# Designing a minibinder for a VRR-NUC domain-containing protein

The target is a VRR-NUC domain-containing protein from a marine sediment metagenome.

Target sequence: MKESDLKKTVKDYLQIGMNQGKWYYDRLNSGYAFVGTPQHPRRIKLCREGTSDFMVIMGVPVIDQWDNEAPIHRGCLVRLIFLELKSEKGKQRQEQEWFQKDVEEQGAEYFIIHSIEELQEILG

Starting binder sequence: DERSEYLVRRFKEAAANDGVDPRLMSFLYEIVMAILKERGMPELQREVERAFEAFRARERARAAQ

Predicted complex (target, then binder):
């Protein structure tokens, strides 16, 4: 499967899950940018070279579990996940390795996926 | 914008969670604010700012114990 075909398949899968209330996702190739605070010198720009293809936010209960605020439990963790899509023979570039290191230092997760099956194993 | 409202709802739910790593929460805050600023959503930006300030206030109170 070509990388462009994988990107379309992944986008459709992520959109379906978002419509079902399972996660929020966004494409990162549109160039989001931010700077950290002067008190915390770790700065990550999401529009830089090496930024992953997609971002996913999950770890909150599905909508059907929200009849009121009472079901929210301590220890429920937020997952911030970055997805780099590669064809079966594709390899991570140096700039992508640096991006992975930076986001993982912030407590986020980073995955390189070559197929929709790999994504399904990560997200469900 | 329904997509931006959904993002904000997810952020608010995360910020209300006592178990979230403050470093990850701050990183998520910066990302969400950057997205909302790019989309021109000042009202939603204020909602996110209030939720994050409430999160920080709870963290400060916990640290004082």

All structures and binding outcomes here are computed predictions, with no experimental measurement behind them.

## R10W, L24H and E38A

Do R10W, L24H and E38A leave predicted binding unchanged relative to the parent, the best design so far? No, it falls sharply.

Binder Trp10 trades arginine's hydrogen bond to the target's Gly21 backbone for packing on Trp23, Met58 and Gly59. Binder Leu24 lay against target Val78, Leu80, Gly107 and Ala108, but the more polar histidine only grazes that area. Binder Ala38 nearly loses hold of target Tyr32. The lost packing may outweigh tryptophan's gains.

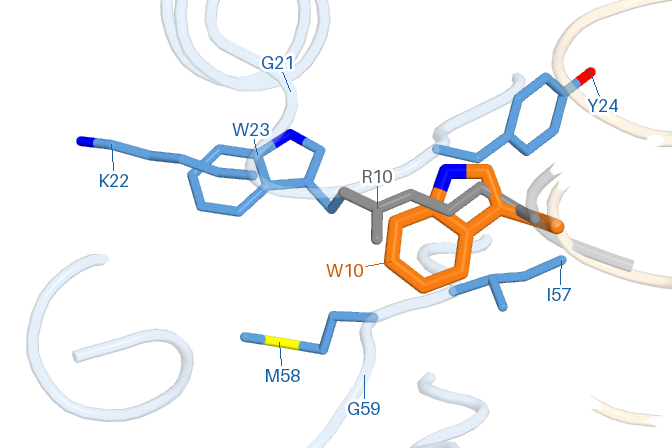
R10W near target Gly21, Trp23 and Met58, with the old side chain gray, the new one orange and target residues blue. Only one of the repeated predictions is pictured each time, with dashes for its possible hydrogen bonds; the text follows the consensus of the predictions, so the two can differ.

## R3W and L28Y

Assume R3W and L28Y are introduced. Is binding predicted to drop? Yes, steeply.

In the parent, binder Arg3 on the first helix forms a salt bridge with target Asp26, and Leu28 on the second helix rests against target Ile57. The variant has no reliable pose, so crowding by the larger rings is only a possibility.

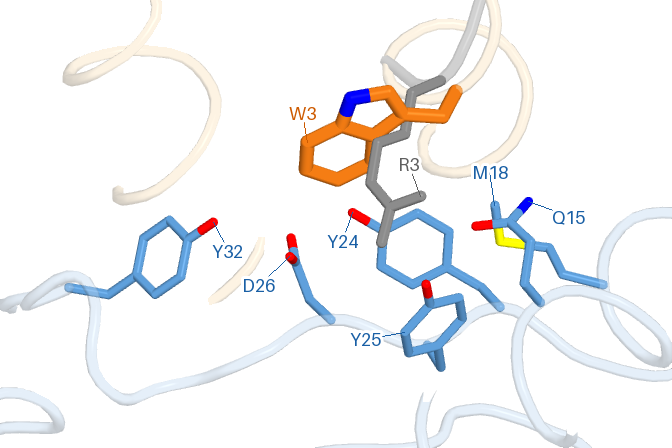
R3W overlaid on the parent's pose, near target Met18, Tyr24 and Asp26.

## Y6F and L24Q

How do Y6F and L24Q look for binding? Poor: predicted binding deteriorates.

Binder Phe6 keeps tyrosine's packing on target Met18, Trp23 and Tyr24 but lacks the hydroxyl that bonded to the Trp23 backbone. Binder Gln24 hydrogen-bonds to the target's Val78 backbone while giving up Leu80, Gly107 and Ala108. Either loss could be responsible.

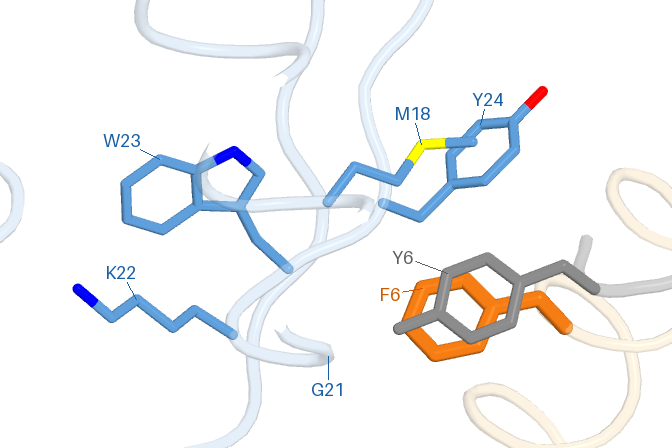
Y6F beside target Met18, Trp23 and Tyr24.

## L7M and L28F

Do L7M and L28F make the binder–target association less stable? Yes, it is predicted to be far less stable.

Binder Met7 still meets target Tyr24, and Phe28 adds target Leu80 to its contact with Ile57. Elsewhere contacts shift, and binder Arg10 loses its bond to target Gly21. The ring may nudge the helices out of place, but the contacts do not account for so large a drop.

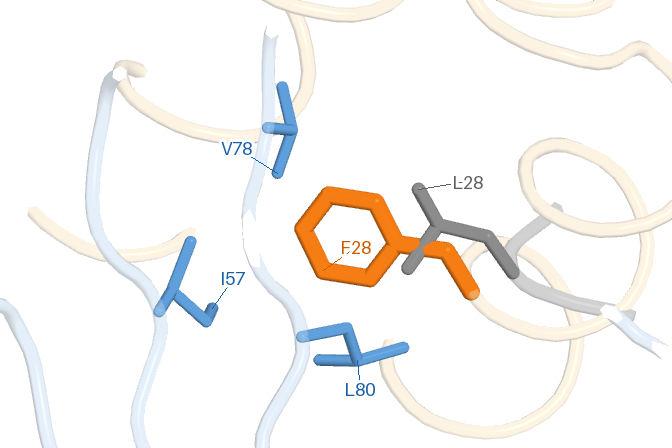
L28F beside target Ile57, Val78 and Leu80.

## V20L and I35G

Is it fair to say that the V20L, I35G variant outperforms the parent? No, it is predicted to bind much worse.

Binder Val20, in the loop between the helices, touches target Val78, while Ile35 leans on target Tyr32. No dependable complex emerges for the variant. Glycine removes a packing side chain and tends to loosen helices, which may contribute.

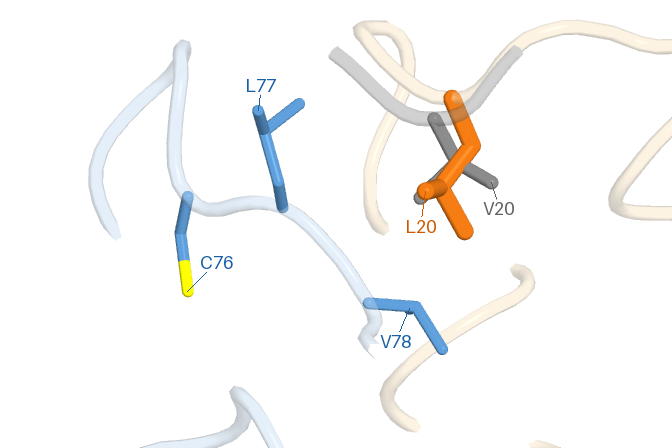
V20L overlaid on the parent's pose, near target Cys76, Leu77 and Val78.

## R23K and S26R

Do R23K and S26R leave binding unchanged? No, predicted binding goes up, and this variant becomes the parent.

On the binder's second helix, Lys23 preserves arginine's hydrogen bond to the target's Glu105 backbone and its packing on Gln106. Binder Arg26 brushes target Thr37, where serine had no lasting contact. Binder Phe27 and Glu30 leave target Phe34. These small shifts do not explain the gain.

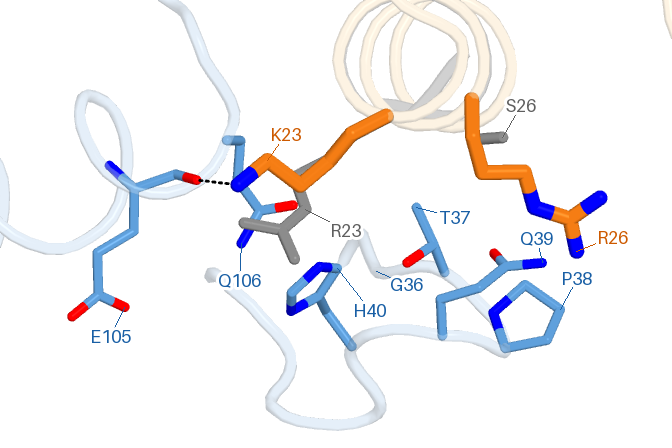
R23K and S26R near target Thr37, Glu105 and Gln106.

## R3Q, K23F and E30A

Suppose R3Q, K23F and E30A are made. Is binding predicted to drop? Yes, by a wide margin.

Glutamine cannot keep binder Arg3's salt bridge to target Asp26, and phenylalanine cannot donate Lys23's hydrogen bond to target Glu105. Alanine shortens binder Glu30, which lies on target Val35 and Gly36. With no trustworthy pose, these possible costs cannot be separated.

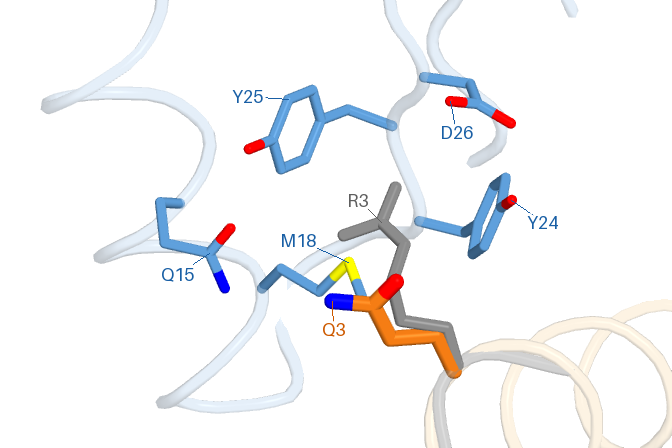
R3Q overlaid on the parent's pose, near target Met18, Tyr25 and Asp26.

## N17D, L24A and E30D

What is the outlook for N17D, L24A and E30D? Poor: predicted binding is far weaker, and the pose is uncertain.

Aspartate lacks the amide with which binder Asn17 can donate a hydrogen bond to the target's Cys76 backbone. Binder Ala24 is probably too small to cover target Val78 and Leu80 as leucine does, and Asp30 has less reach toward target Val35.

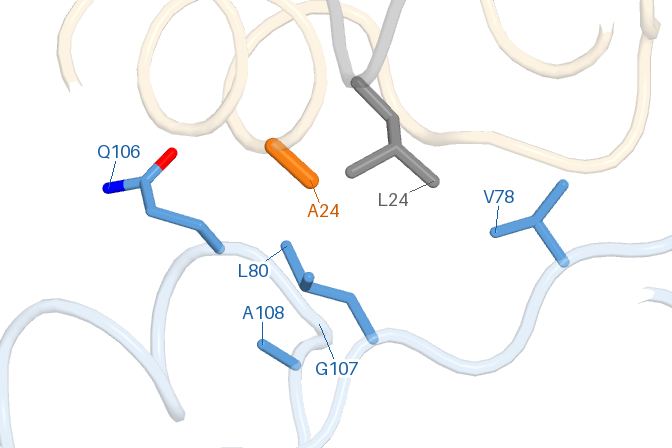
L24A near target Val78, Leu80 and Gly107.

## I31V and I35W

Do I31V and I35W destabilize the association? Yes, the prediction is much less favorable, with no convincing pose.

Binder Ile31 fits against the target's hydrophobic Val35, Leu46 and Met55, where valine might leave a gap. Tryptophan at binder position 35 brings far more bulk than isoleucine to the space beside target Tyr32.

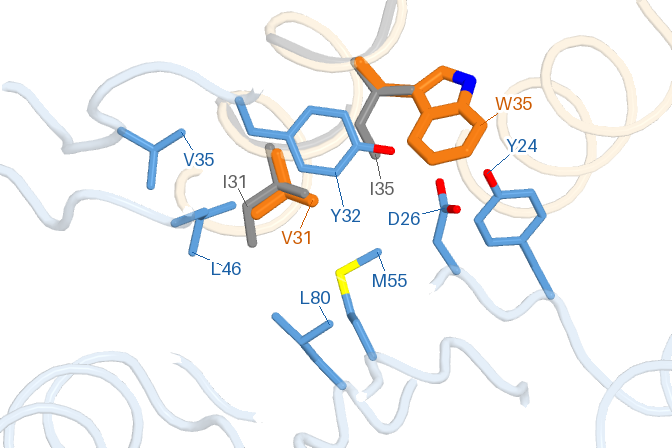
I31V and I35W overlaid on the parent's pose, near target Tyr32, Leu46 and Met55.

## R3P, E5R and Y6Q

Does the R3P, E5R, Y6Q variant outperform the parent? No, predicted binding is on par, and the parent stays.

Binder Pro3 keeps touching target Met18 but gives up arginine's bonds to Tyr25 and Asp26. Binder Gln6 exchanges tyrosine's contacts for a hydrogen bond to the target's Met18 backbone. Position 5 makes no steady contact either way. The Arg3 salt bridge thus appears dispensable, at least in this combination.

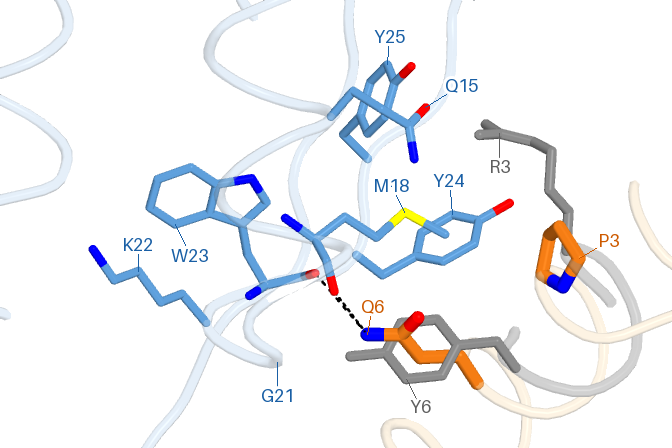
Y6Q and R3P near target Met18, Trp23 and Tyr24.

## I31L and E38K

Is binding unchanged by I31L and E38K? No, it is predicted to fall a long way.

Leucine matches binder Ile31 in size but branches differently, which may suit target Leu46 and Met55 less well. E38K reverses a binder charge next to target Gly31 and Tyr32. The variant's placement is too uncertain to tell which matters.

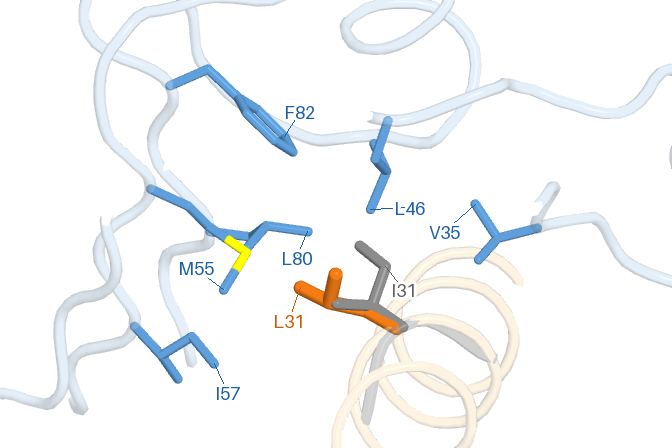
I31L overlaid on the parent's pose, near target Val35, Leu46 and Met55.

## D18P, G19E and E38D

Assume D18P, G19E and E38D are introduced. Is binding predicted to drop? No, it stays about level, and the parent is kept.

In the binder's loop, position 18 remains without a steady contact, while Glu19 forms a salt bridge with target Arg74 where glycine merely skimmed Leu77. Binder Asp38 retains target Tyr32 but loses Gly31. An exposed salt bridge competes with water and may add little.

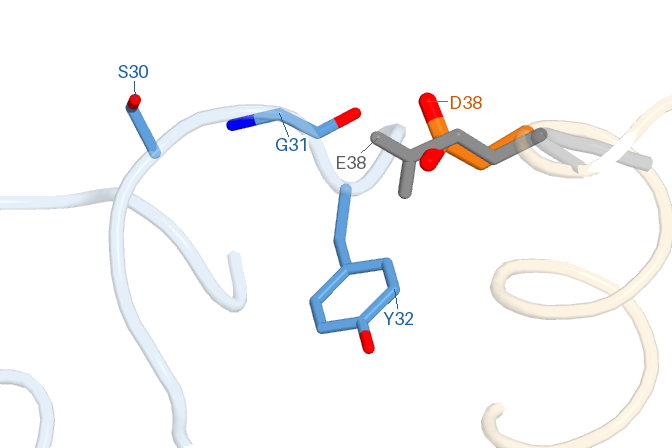
E38D beside target Ser30, Gly31 and Tyr32.

## V20R, K23S and I35S

How do V20R, K23S and I35S look for binding? Unfavorable: predicted binding collapses, leaving no clear pose.

Binder Arg20 puts a charge where valine met the target's hydrophobic Val78. Serines at binder positions 23 and 35 are probably too short to maintain the contacts with target Glu105 and Tyr32, respectively.

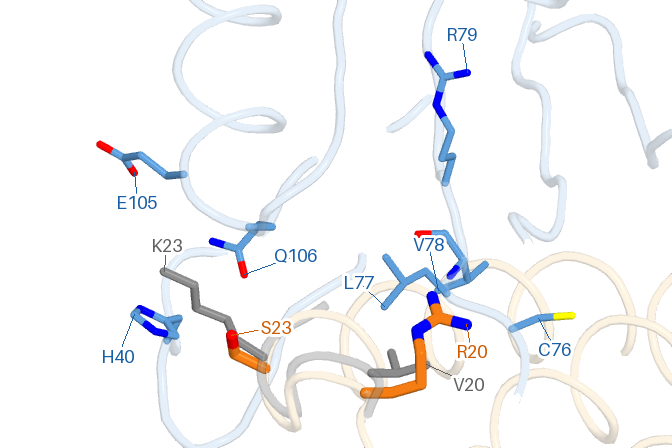
V20R and K23S overlaid on the parent's pose, near target Val78, Glu105 and Gln106.

## R3I and F27L

Do R3I and F27L make the complex less stable? Yes, far less stable in the prediction.

Binder Ile3 loses arginine's contacts and just skims target Tyr24. Binder Leu27 keeps target Leu80, Val103 and Gln106 but misses Val35, Ile44 and Phe82, which phenylalanine reached. Since Arg3 was replaced without a net cost alongside E5R and Y6Q, the underfilled pocket is the likelier cause.

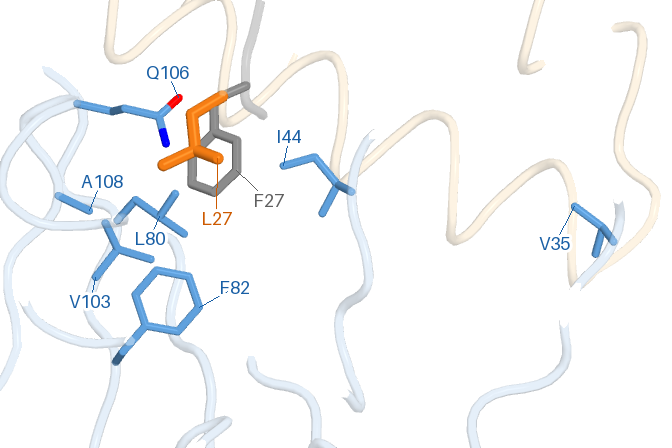
F27L among target Ile44, Leu80, Phe82 and Val103.

## L7F and I31V

Does the variant with L7F and I31V outdo the parent? No, it is predicted to bind far worse and finds no reliable placement.

Phenylalanine may crowd the spot where binder Leu7 meets target Tyr24. Binder Val31 again shortens the side chain facing target Leu46 and Met55. Both rounds with I31V go badly, which casts suspicion on it without isolating it.

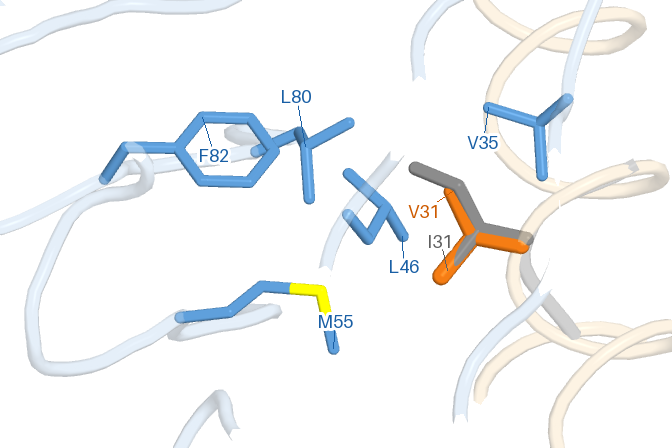
I31V overlaid on the parent's pose, near target Val35, Leu46 and Met55.

## F27N and E38R

Do F27N and E38R leave binding as it was? No, predicted binding plunges, and the pose is unresolved.

Binder Asn27 offers a small polar group to the greasy pocket of target Ile44, Leu80, Phe82 and Val103, a likely mismatch. Binder Arg38 also reverses the charge beside target Tyr32, which may contribute.

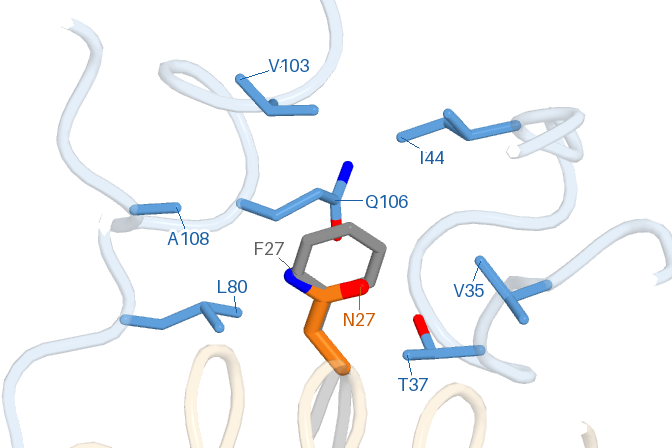
F27N overlaid on the parent's pose, near target Ile44, Leu80 and Val103.

## K23R, R26G and A34G

Suppose K23R, R26G and A34G are made. Is binding predicted to drop? No, it holds roughly steady, and the parent remains.

Binder Arg23 makes the same contacts as lysine with target Glu105 and Gln106. Binder Gly26 loses a faint touch on target Thr37, and position 34 swaps a marginal contact with target Val35 for one with Ala33. These two positions seem peripheral, leaving the earlier gain from R23K and S26R unexplained.

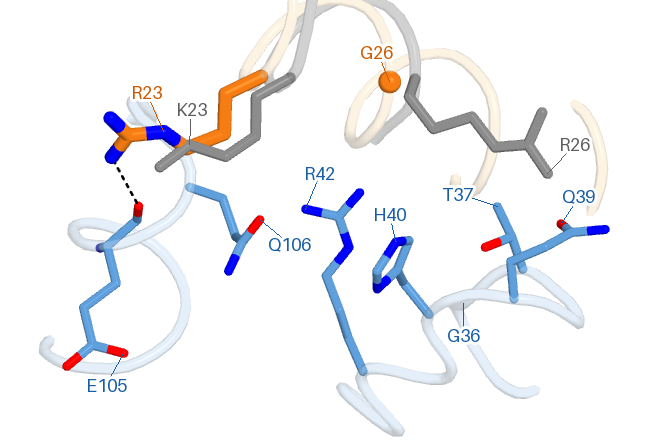
K23R and R26G near target Thr37, Glu105 and Gln106.

## Y6L and L24E

What do Y6L and L24E promise for binding? Little: predicted binding deteriorates severely.

Binder Leu6 packs on target Met18 and Tyr24 but loses tyrosine's hold on Trp23. Binder Glu24 forms hydrogen bonds with the target backbone at Leu80 and Gln106, yet surrenders leucine's packing on Val78 and Leu80. Burying a charge there probably costs more than those bonds return.

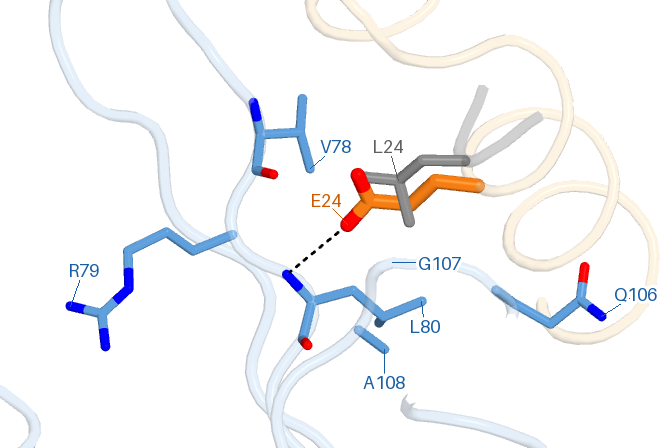
L24E near target Val78, Leu80 and Gln106.

## R3P, Y6Q and R10I

Do R3P, Y6Q and R10I make the association less stable? No, it is predicted to become more stable, and all three replacements are kept.

Binder Pro3 again rests on target Met18 without the salt bridge. Binder Gln6 replaces ring packing with hydrogen bonds to the target's Met18 and Trp23 backbones. Binder Ile10 gives up arginine's bonds to target Gly21 and Lys22, keeps Trp23, and gains Ile57 and Met58. R3P and Y6Q were neutral together with E5R, which suggests that hydrophobic packing by Ile10 makes the difference, though it is never tested alone.

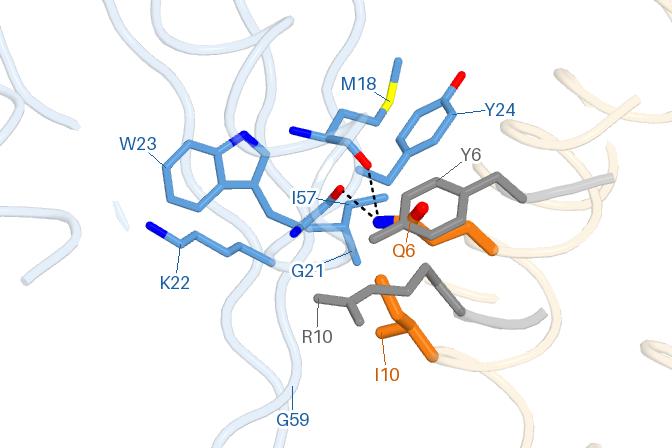
R10I and Y6Q near target Met18, Trp23 and Ile57.

## The resulting design

The best design carries R3P, Y6Q, R10I, R23K and S26R. It has a confidently modelled interface and is predicted to bind far better than the starting design.

Final binder sequence: DEPSEQLVRIFKEAAANDGVDPKLMRFLYEIVMAILKERGMPELQREVERAFEAFRARERARAAQ

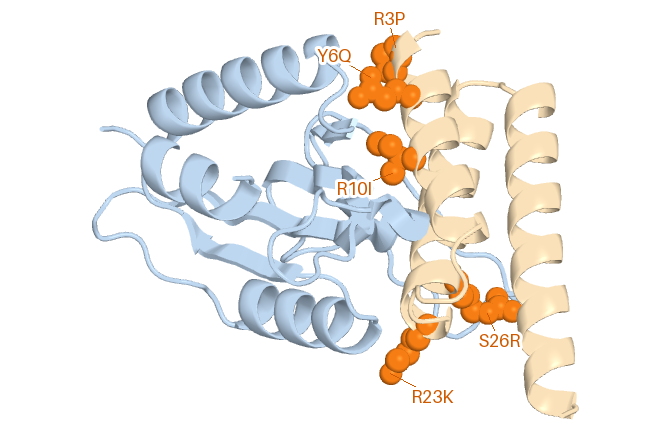
The final complex, with the target pale blue, the binder pale orange and side chains that differ from the start as orange spheres.

## What this target wants from a binder

The predictions favor closely fitted hydrophobic side chains, although every round combines replacements, so individual preferences are inferred. The binder's second helix supplies the core: aromatic Phe27 in the pocket of target Ile44, Leu80, Phe82 and Val103, Leu24 on target Leu80 and Gly107, Leu28 on Ile57, and Ile31 on Leu46 and Met55. Binder Ile35 and Leu7 cover target Tyr24, and Ile10 reaches target Trp23, Ile57 and Met58.

Around this core, the predictions favor hydrogen-bond donors facing the target's backbone: binder Gln6 toward Met18 and Trp23, Asn17 toward Cys76, and lysine or arginine at position 23 toward Glu105. Binder Arg39 keeps a salt bridge with target Asp26 but is never varied. Binder positions 5, 18, 19, 26 and 34 appear tolerant.

The predictions argue against polar, charged or tiny residues at binder position 24, anything smaller than phenylalanine at 27, and aromatic rings at 28. Every variant that alters Leu7, Val20, Ile31 or Ile35, even conservatively, is also predicted to bind much worse.